# A helical minibinder against GrpE

The starting design is an 87-residue minibinder that lays two helices against a largely helical surface of the protein GrpE from Chloroflexota.

Target sequence: MNAQRDDERVANEASAPSGETANGAAPQAEERQPTLEEQLAAERERAETYYRNWQRSAADFINYKRRVEQERSEAAKLANAALAINLLPVFDDLDRAVESVDAHLAGLNWVQGIIAIHRKFKALLESMGVTEIAAAGEPFDPNIHEAVAQEPGEEGKVLHVLQKGYRLGDRVLRPALVIVGSGQPPAGSAPEHSN

Starting design: GDDDEDEEDLRIIRDLLRILVDIPEAQDLLIEYFYERRKSGDDDDEGEEALEFARDLLAILAKVKAAFEREVEELAKRLAERRRRRR

Structure prediction before any mutation:
């Protein structure tokens, strides 16, 4: 509607300078012309059409992005595995120290502080999805336990846990190191004699 | 959403930092216990074992502190890089 200027390309180049070239007389359409409000409405409708088309494409992209994000979530679990593997050696040290605290020291402030740190550290590992592999008294399972020796006791049972094992979800981060029963009766046990 | 990884990293950082805050106090109490046992001049085997236990715990706490500080730094870098790429 700014058909008032000036001329075609030359008027544009002349400027902005249009100045007041008489060639660009405004048409009488200003009385019958689309109002400024009508011009704005047309531009808004055009922009809305472009925006709706973009939104449709964005919806398709959102569905694709959700699928990619699920795959990224699995990669984040692997990154948490690396973090857990880095933390487990120091957790082992702290865990053994807490287990070694003499009972008569348990009331001391520094002992209670260490126990609290151990509890929070364990909770952190659990919040990342890290859990201890069940071992003591369980049937030996070579997928999650590693037997390093046998001793007299119930055959195929875990008698002792030498090092705790951990998993992240279904993934074994490291197996539990265990001593397994040989099937020989412990000293002083009555042997079983079949009839 | 896109922010699930950021929220998990922030939770882990927060939990690491909460544990880190407790470590200096536990270290101070252990150092005081170690110092008092040494000042008493207790030279028997039981006193020597207690001093070794206290020394070992101080070393363990120092290792935990260093590991947590390293992991906080790595998580913070990962979070910042992910946010910059998503901007």

All structures and outcomes here are computed rather than measured, so every statement about binding is a prediction from a modelled interface.

At one end of the site, binder Leu29, Leu30, Tyr33, Phe53 and Leu57 gather around target Trp110. In the middle, binder Leu16, Ile19, Val64 and Phe68 cover a nonpolar patch that includes target Leu87, Phe121 and Leu124. At the other end, binder Ile12 and Glu71 meet target Leu83. Salt bridges join binder Asp22 to target Lys120 and binder Lys63 to target Asp93.

Each round mutates the running best binder, and its mutations are carried forward only if the calculation favors the result.

## Around target Trp110 and along the second helix

Round 1 makes p.Leu29Ile in the first helix, where the leucine rests against target Asn109 and Trp110. The calculation strongly disfavors it. No reliable placement of the binder emerges, so there are no new contacts to read. Since the two side chains are isomers, the difficulty may lie in shape: isoleucine branches next to the backbone, leucine one carbon farther out.

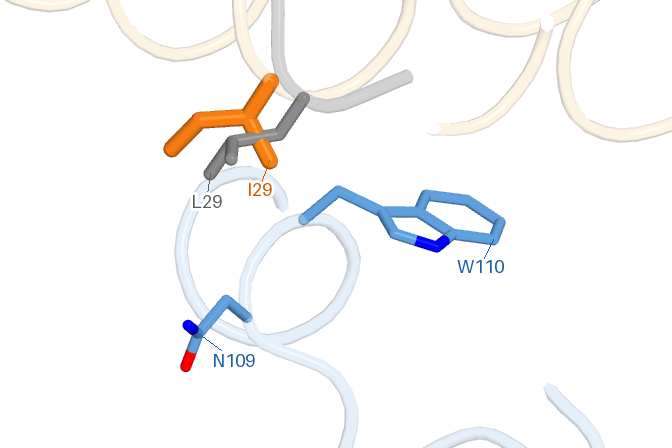
The p.Leu29Ile site, with the old side chain in gray, the new one in orange, and target Asn109 and Trp110 in blue. Dashes in these pictures mark polar contacts in a single prediction; the description keeps to bonds found in a majority of the models.

Round 2 combines p.Glu5Thr + p.Leu29Val + p.Arg82His. Binder Glu5 lies against target Arg72 and Ala76, Leu29 sits as before, and binder Arg82 has no lasting partner. The set is predicted to be harmful. Binder Val29 keeps the leucine's partners and Ala54 gains target Trp110, but Thr5 loses its hold on the target. That loss could contribute, as could valine's isoleucine-like branching.

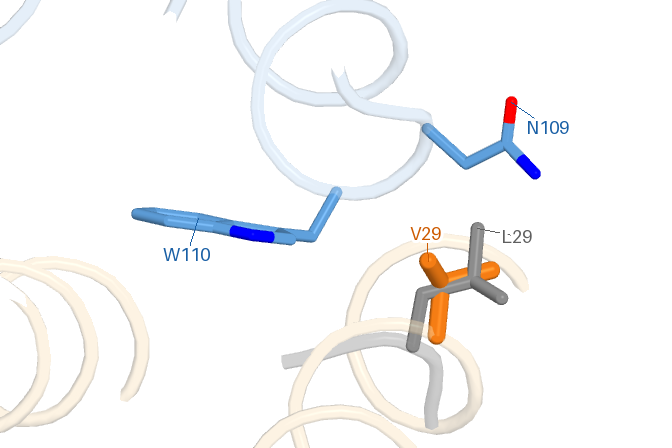
The p.Leu29Val site beside target Asn109 and Trp110.

Round 3 alters the second helix with p.Leu57Val + p.Ile60Thr + p.Glu71Asp. Binder Leu57 touches target Trp110 and Ile114, and Ile60 touches target Asp93 and Leu94. Binder Glu71 lies along target Leu83 and Leu87 and hydrogen-bonds to target Asn86. The combination is heavily disfavored, and the model cannot place the binder with confidence. Shrinking three contacting side chains plausibly loosens the whole helix face, though their separate effects are unknown.

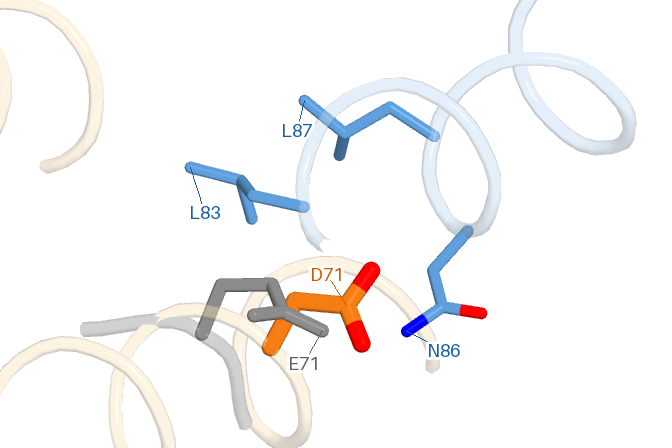
The p.Glu71Asp site with target Leu83, Asn86 and Leu87.

In round 4, p.Leu30Asp replaces a first-helix leucine that leans on target Trp110. The calculation disfavors the change. Asp30 only grazes the ring, binder Tyr33 and Phe53 lose it, and Leu29 parts from target Asn109. New contacts from binder Phe34 and Ala54 to the tryptophan, and from Leu61 to target Ile114, apparently do not compensate. A carboxylate is costly to remove from water and probably suits this nonpolar cluster poorly.

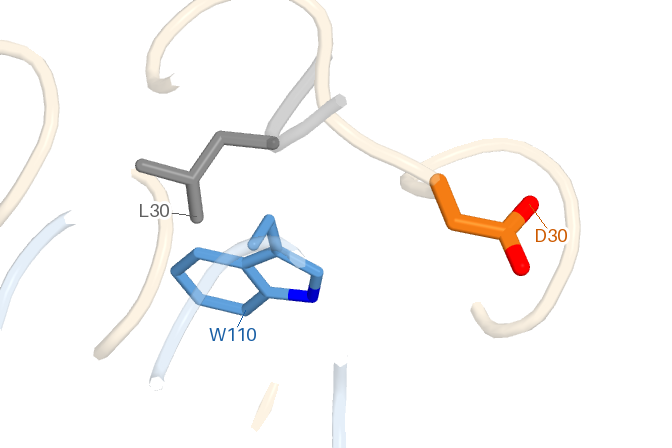
The p.Leu30Asp site near target Trp110, with the old binder laid onto the new pose.

Round 5 brings p.Ala26Val + p.Leu29Ile + p.Phe53Tyr + p.Ala67Arg. Binder Ala26 brushes target Ile117, and Ala67 brushes target Leu87 and Val90. Binder Leu29 and Phe53 flank target Trp110, with Phe53 also reaching target Val101. The prediction is one of severe harm, with no dependable bound arrangement. The isoleucine at position 29 could suffice to explain it, so little is learned about the other three mutations.

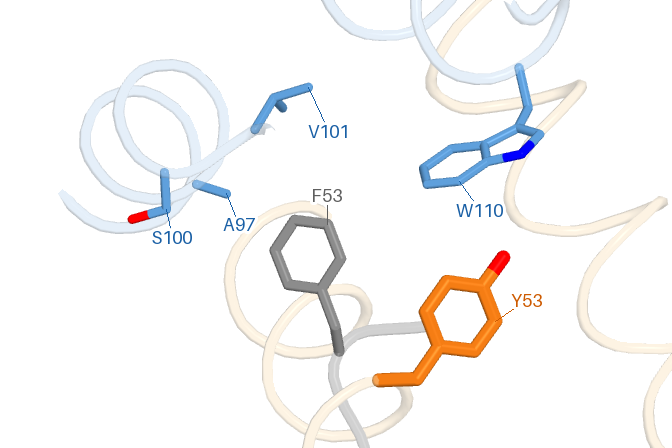
The p.Phe53Tyr variant laid onto the earlier pose, with target Ala97, Ser100, Val101 and Trp110.

## The patch at target Leu124 and Ser127

Round 6 introduces p.Asp15Ser + p.Leu16Met + p.Glu49Gln. On the first helix, Asp15 lightly touches target Leu124 and Ser127, and Leu16 sits against target Leu124. Glu49, on the second, makes no stable contact. The set is favored by the calculation and becomes the running best. Met16 now reaches target Leu87, while Ser15 still skims target Leu124. Binder Arg11 gains a hydrogen bond to target Ser127, and Glu71 settles against target Asn86. Flexible methionine may fit this patch better, and removing two negative charges may also help an acidic binder, but no single mutation can be credited.

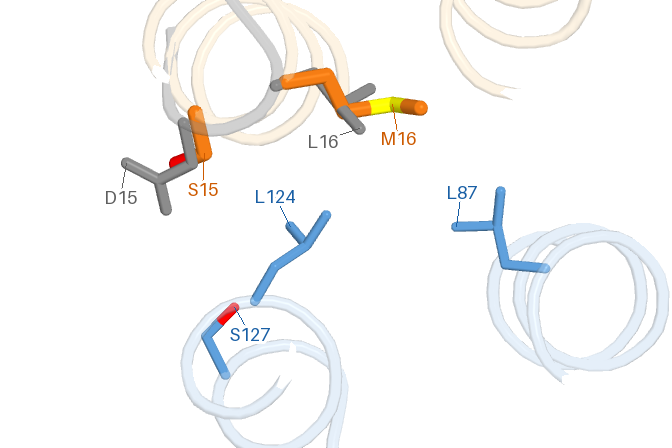
The p.Asp15Ser + p.Leu16Met sites with target Leu87, Leu124 and Ser127.

Round 7 tests p.Arg11His, at an arginine whose hydrogen bonding to target Ser127 includes the backbone. The mutation is predicted to be harmless but no improvement, so Arg11 stays. His11 keeps a bond to the serine and loses the backbone one. Meanwhile, binder Met16 gains target Leu124, Ile19 gains target Phe121, and Asp4 no longer sits near the like charge of target Glu69. These changes may roughly cancel.

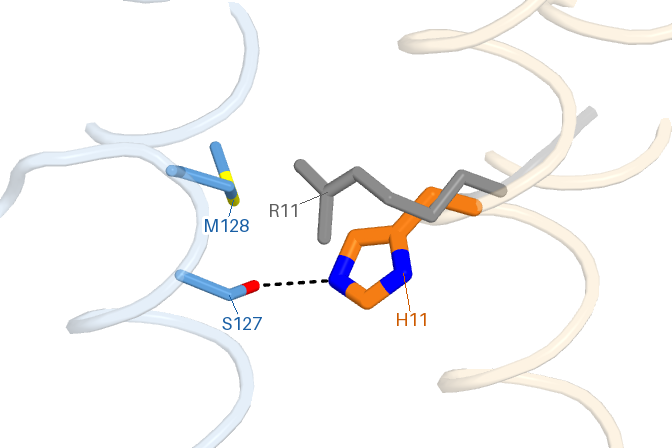
The p.Arg11His site beside target Ser127 and Met128.

## The tryptophan cluster and its outskirts

Round 8 makes p.Leu30Ile, again at the leucine against target Trp110. This is predicted to be helpful, and it joins the running best. Ile30 touches the same tryptophan, so the contacts do not explain the gain. Together with round 4, the result suggests that position 30 prefers a nonpolar side chain and is sensitive to its shape.

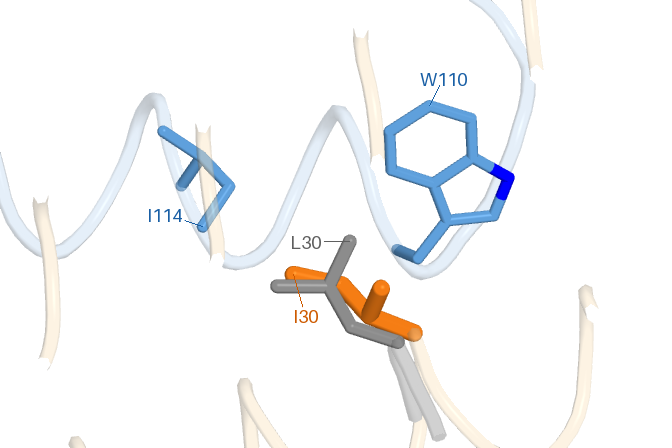
The p.Leu30Ile site with target Trp110 and Ile114.

In round 9, p.Glu52Arg reverses the charge of a second-helix residue with no regular target partner. The calculation is indifferent, and the running best is unchanged. The arginine finds no partner either, which probably explains the tolerance.

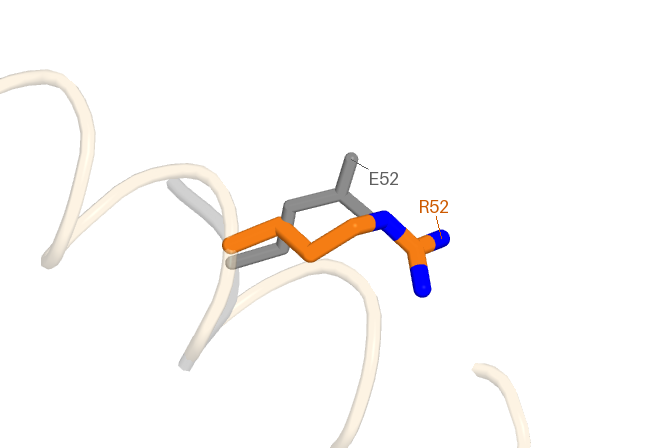
The p.Glu52Arg site, with no target residue near enough to be drawn.

Round 10 joins p.Leu29Val + p.Tyr33Ile + p.Phe53Trp + p.Ala67Trp. The first three original residues all border target Trp110, and Phe53 also meets target Ala97, Val101 and Leu105. Binder Ala67 by now rests on target Val90. The variant is strongly disfavored, and its position on the target is uncertain. Two added tryptophans may crowd the interface while the other mutations reshape the cluster.

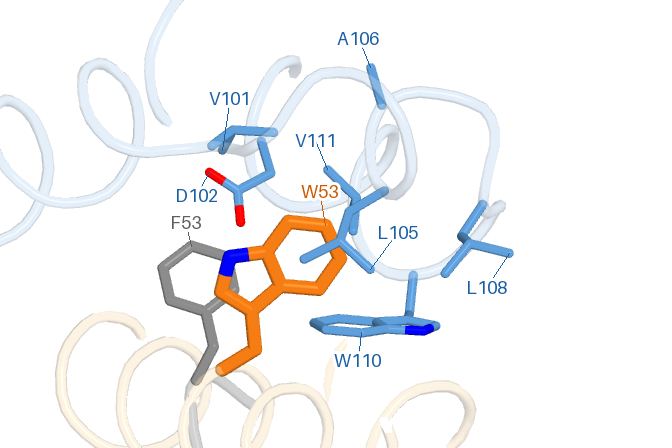
The p.Phe53Trp variant laid onto the earlier pose, among target residues including Val101, Leu105 and Trp110.

## Along the first helix, from target Leu83 to Ile117

Round 11 applies p.Asp4Glu + p.Ile12Leu + p.Ile23Leu + p.Ala54His. Binder Asp4 has no persistent contact, Ile12 nestles against target Leu83 and Met128, Ile23 just reaches target Ile117, and Ala54 adjoins target Trp110. Together the mutations are predicted to be very harmful. The binder shifts, leaving Glu4, Leu12 and Leu23 without stable partners and His54 only brushing target Ile114. Binder Met16, Asp22 and Phe53 lose their packing against target Leu87, Ile117 and Leu105, respectively. Histidine may be too bulky for the alanine's place, although the change at position 12 could also matter.

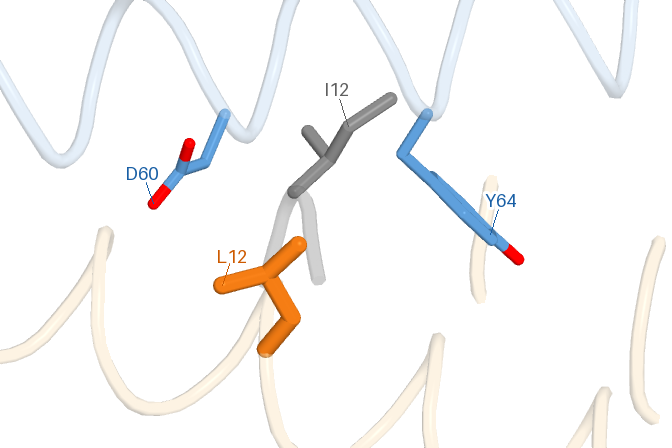
The p.Ile12Leu site with target Asp60 and Tyr64, the old binder laid onto the new pose.

Round 12 makes p.Ile12Met + p.Leu29Met + p.Leu75Glu. Binder Ile12 and, marginally, Leu75 touch target Leu83, while Leu29 meets target Asn109 and Trp110. The calculation disfavors this by a wide margin and yields no trustworthy complex. Possible causes are more flexible side chains at both ends of the site and a new charge near a target leucine.

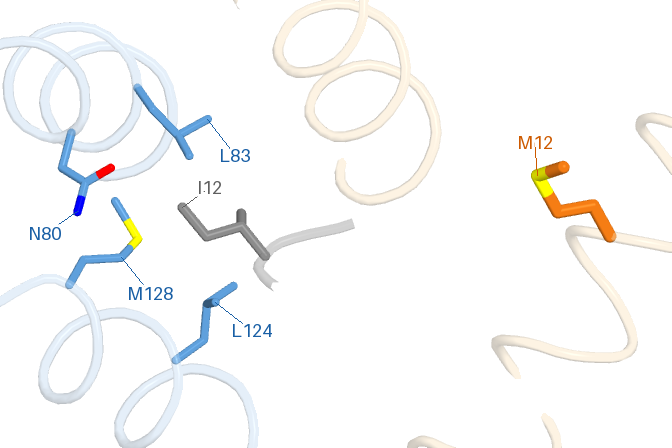
The p.Ile12Met variant laid onto the earlier pose, with target Asn80, Leu83, Leu124 and Met128.

Round 13 combines p.Asp22Tyr + p.Leu29Ile + p.Phe53Asp. Binder Asp22 touches target Ile117 and pairs with target Lys120, while Leu29 and Phe53 belong to the tryptophan cluster. The predicted harm is large. Tyr22 lies against target Gly113, Ala116 and Ile117 but forms no salt bridge. Binder Asp53 holds none of the phenylalanine's partners, and Ala54 loses target Trp110. These losses probably matter. Ile29 retains the leucine's contacts, though round 1 suggests it may still carry a cost.

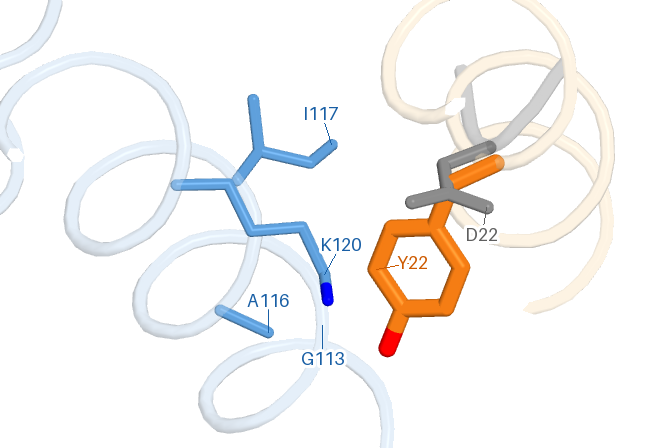
The p.Asp22Tyr site with target Gly113, Ala116, Ile117 and Lys120.

## The middle of the site, near target Leu94

Round 14 introduces p.Ala26Ser + p.Tyr33Phe + p.Val64Ile + p.Lys77Ala. Binder Ala26 skims target Ile114 and Ile117, Tyr33 meets target Trp110, Val64 meets target Phe121, and Lys77 has no settled contact. The calculation favors the set, and all four mutations are kept. Ile64 adds target Val90 and Leu94 to its partners, and binder Ile19 gains target Phe121. Phe33 stays on the tryptophan, Ser26 adds faint contacts with target Trp110 and Gly113, and Ala77 remains unengaged. The extra carbon at position 64 plausibly fills a nonpolar gap, but its contribution is not isolated.

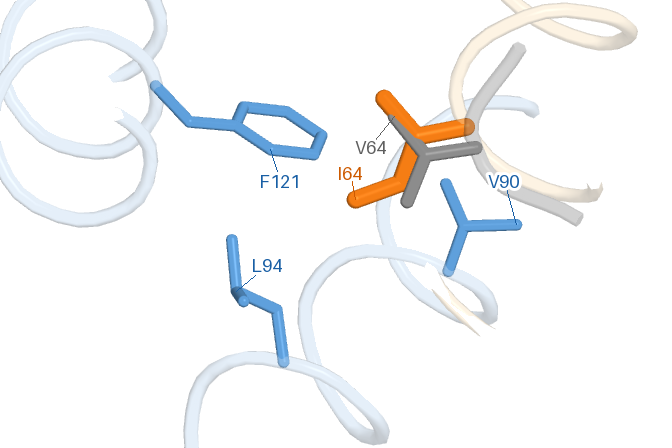
The p.Val64Ile site with target Val90, Leu94 and Phe121.

Round 15 places p.Ile60Pro in the second helix, where isoleucine lies against target Asp93 and Leu94. It is predicted to be highly damaging, and no convincing docked structure results. Proline lacks the backbone hydrogen that helical bonding needs, so it likely distorts the helix as well as removing packing surface.

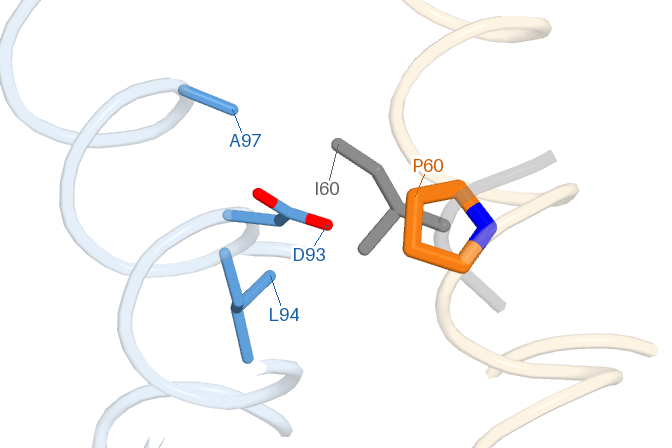
The p.Ile60Pro variant laid onto the earlier pose, with target Asp93, Leu94 and Ala97.

## The interface as a whole

The best design comes from round 14 and is strongly favored over the start, with a confidently predicted interface. It carries p.Asp15Ser + p.Leu16Met + p.Ala26Ser + p.Leu30Ile + p.Tyr33Phe + p.Glu49Gln + p.Val64Ile + p.Lys77Ala.

Final design: GDDDEDEEDLRIIRSMLRILVDIPESQDLIIEFFYERRKSGDDDDEGEQALEFARDLLAILAKIKAAFEREVEELAARLAERRRRRR

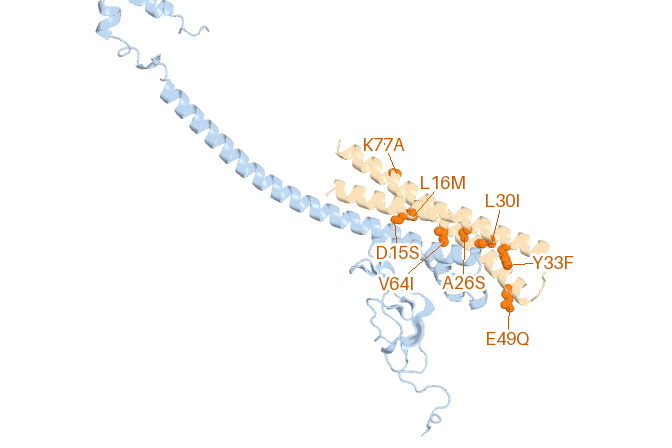
The final complex, with the target in pale blue, the binder in pale orange, and side chains that differ from the start as orange spheres.

The predictions favor a nonpolar enclosure for target Trp110, built from binder Leu29, Ile30, Phe33, Phe53, Leu57 and a small Ala54. Shape matters here: leucine is preferred to isoleucine at position 29, and the reverse holds at 30.

Across the rest of the site, they favor hydrophobic binder residues Ile12, Met16, Ile19, Ile60, Ile64 and Phe68, although Met16 and Ile64, like Phe33, are supported only as parts of combinations. The modelled polar links run from binder Asp2, Arg11, Asp22, Lys63 and Glu71 to target Arg72, Ser127, Lys120, Asp93 and Asn86, respectively.

The calculation argues against aspartate at binder position 30 and proline at 60. With less certainty, since the mutations come in groups, it also discourages replacing binder Ile12 or Phe53, adding bulk at 54 or 67, and shortening the contacting side chains of the second helix.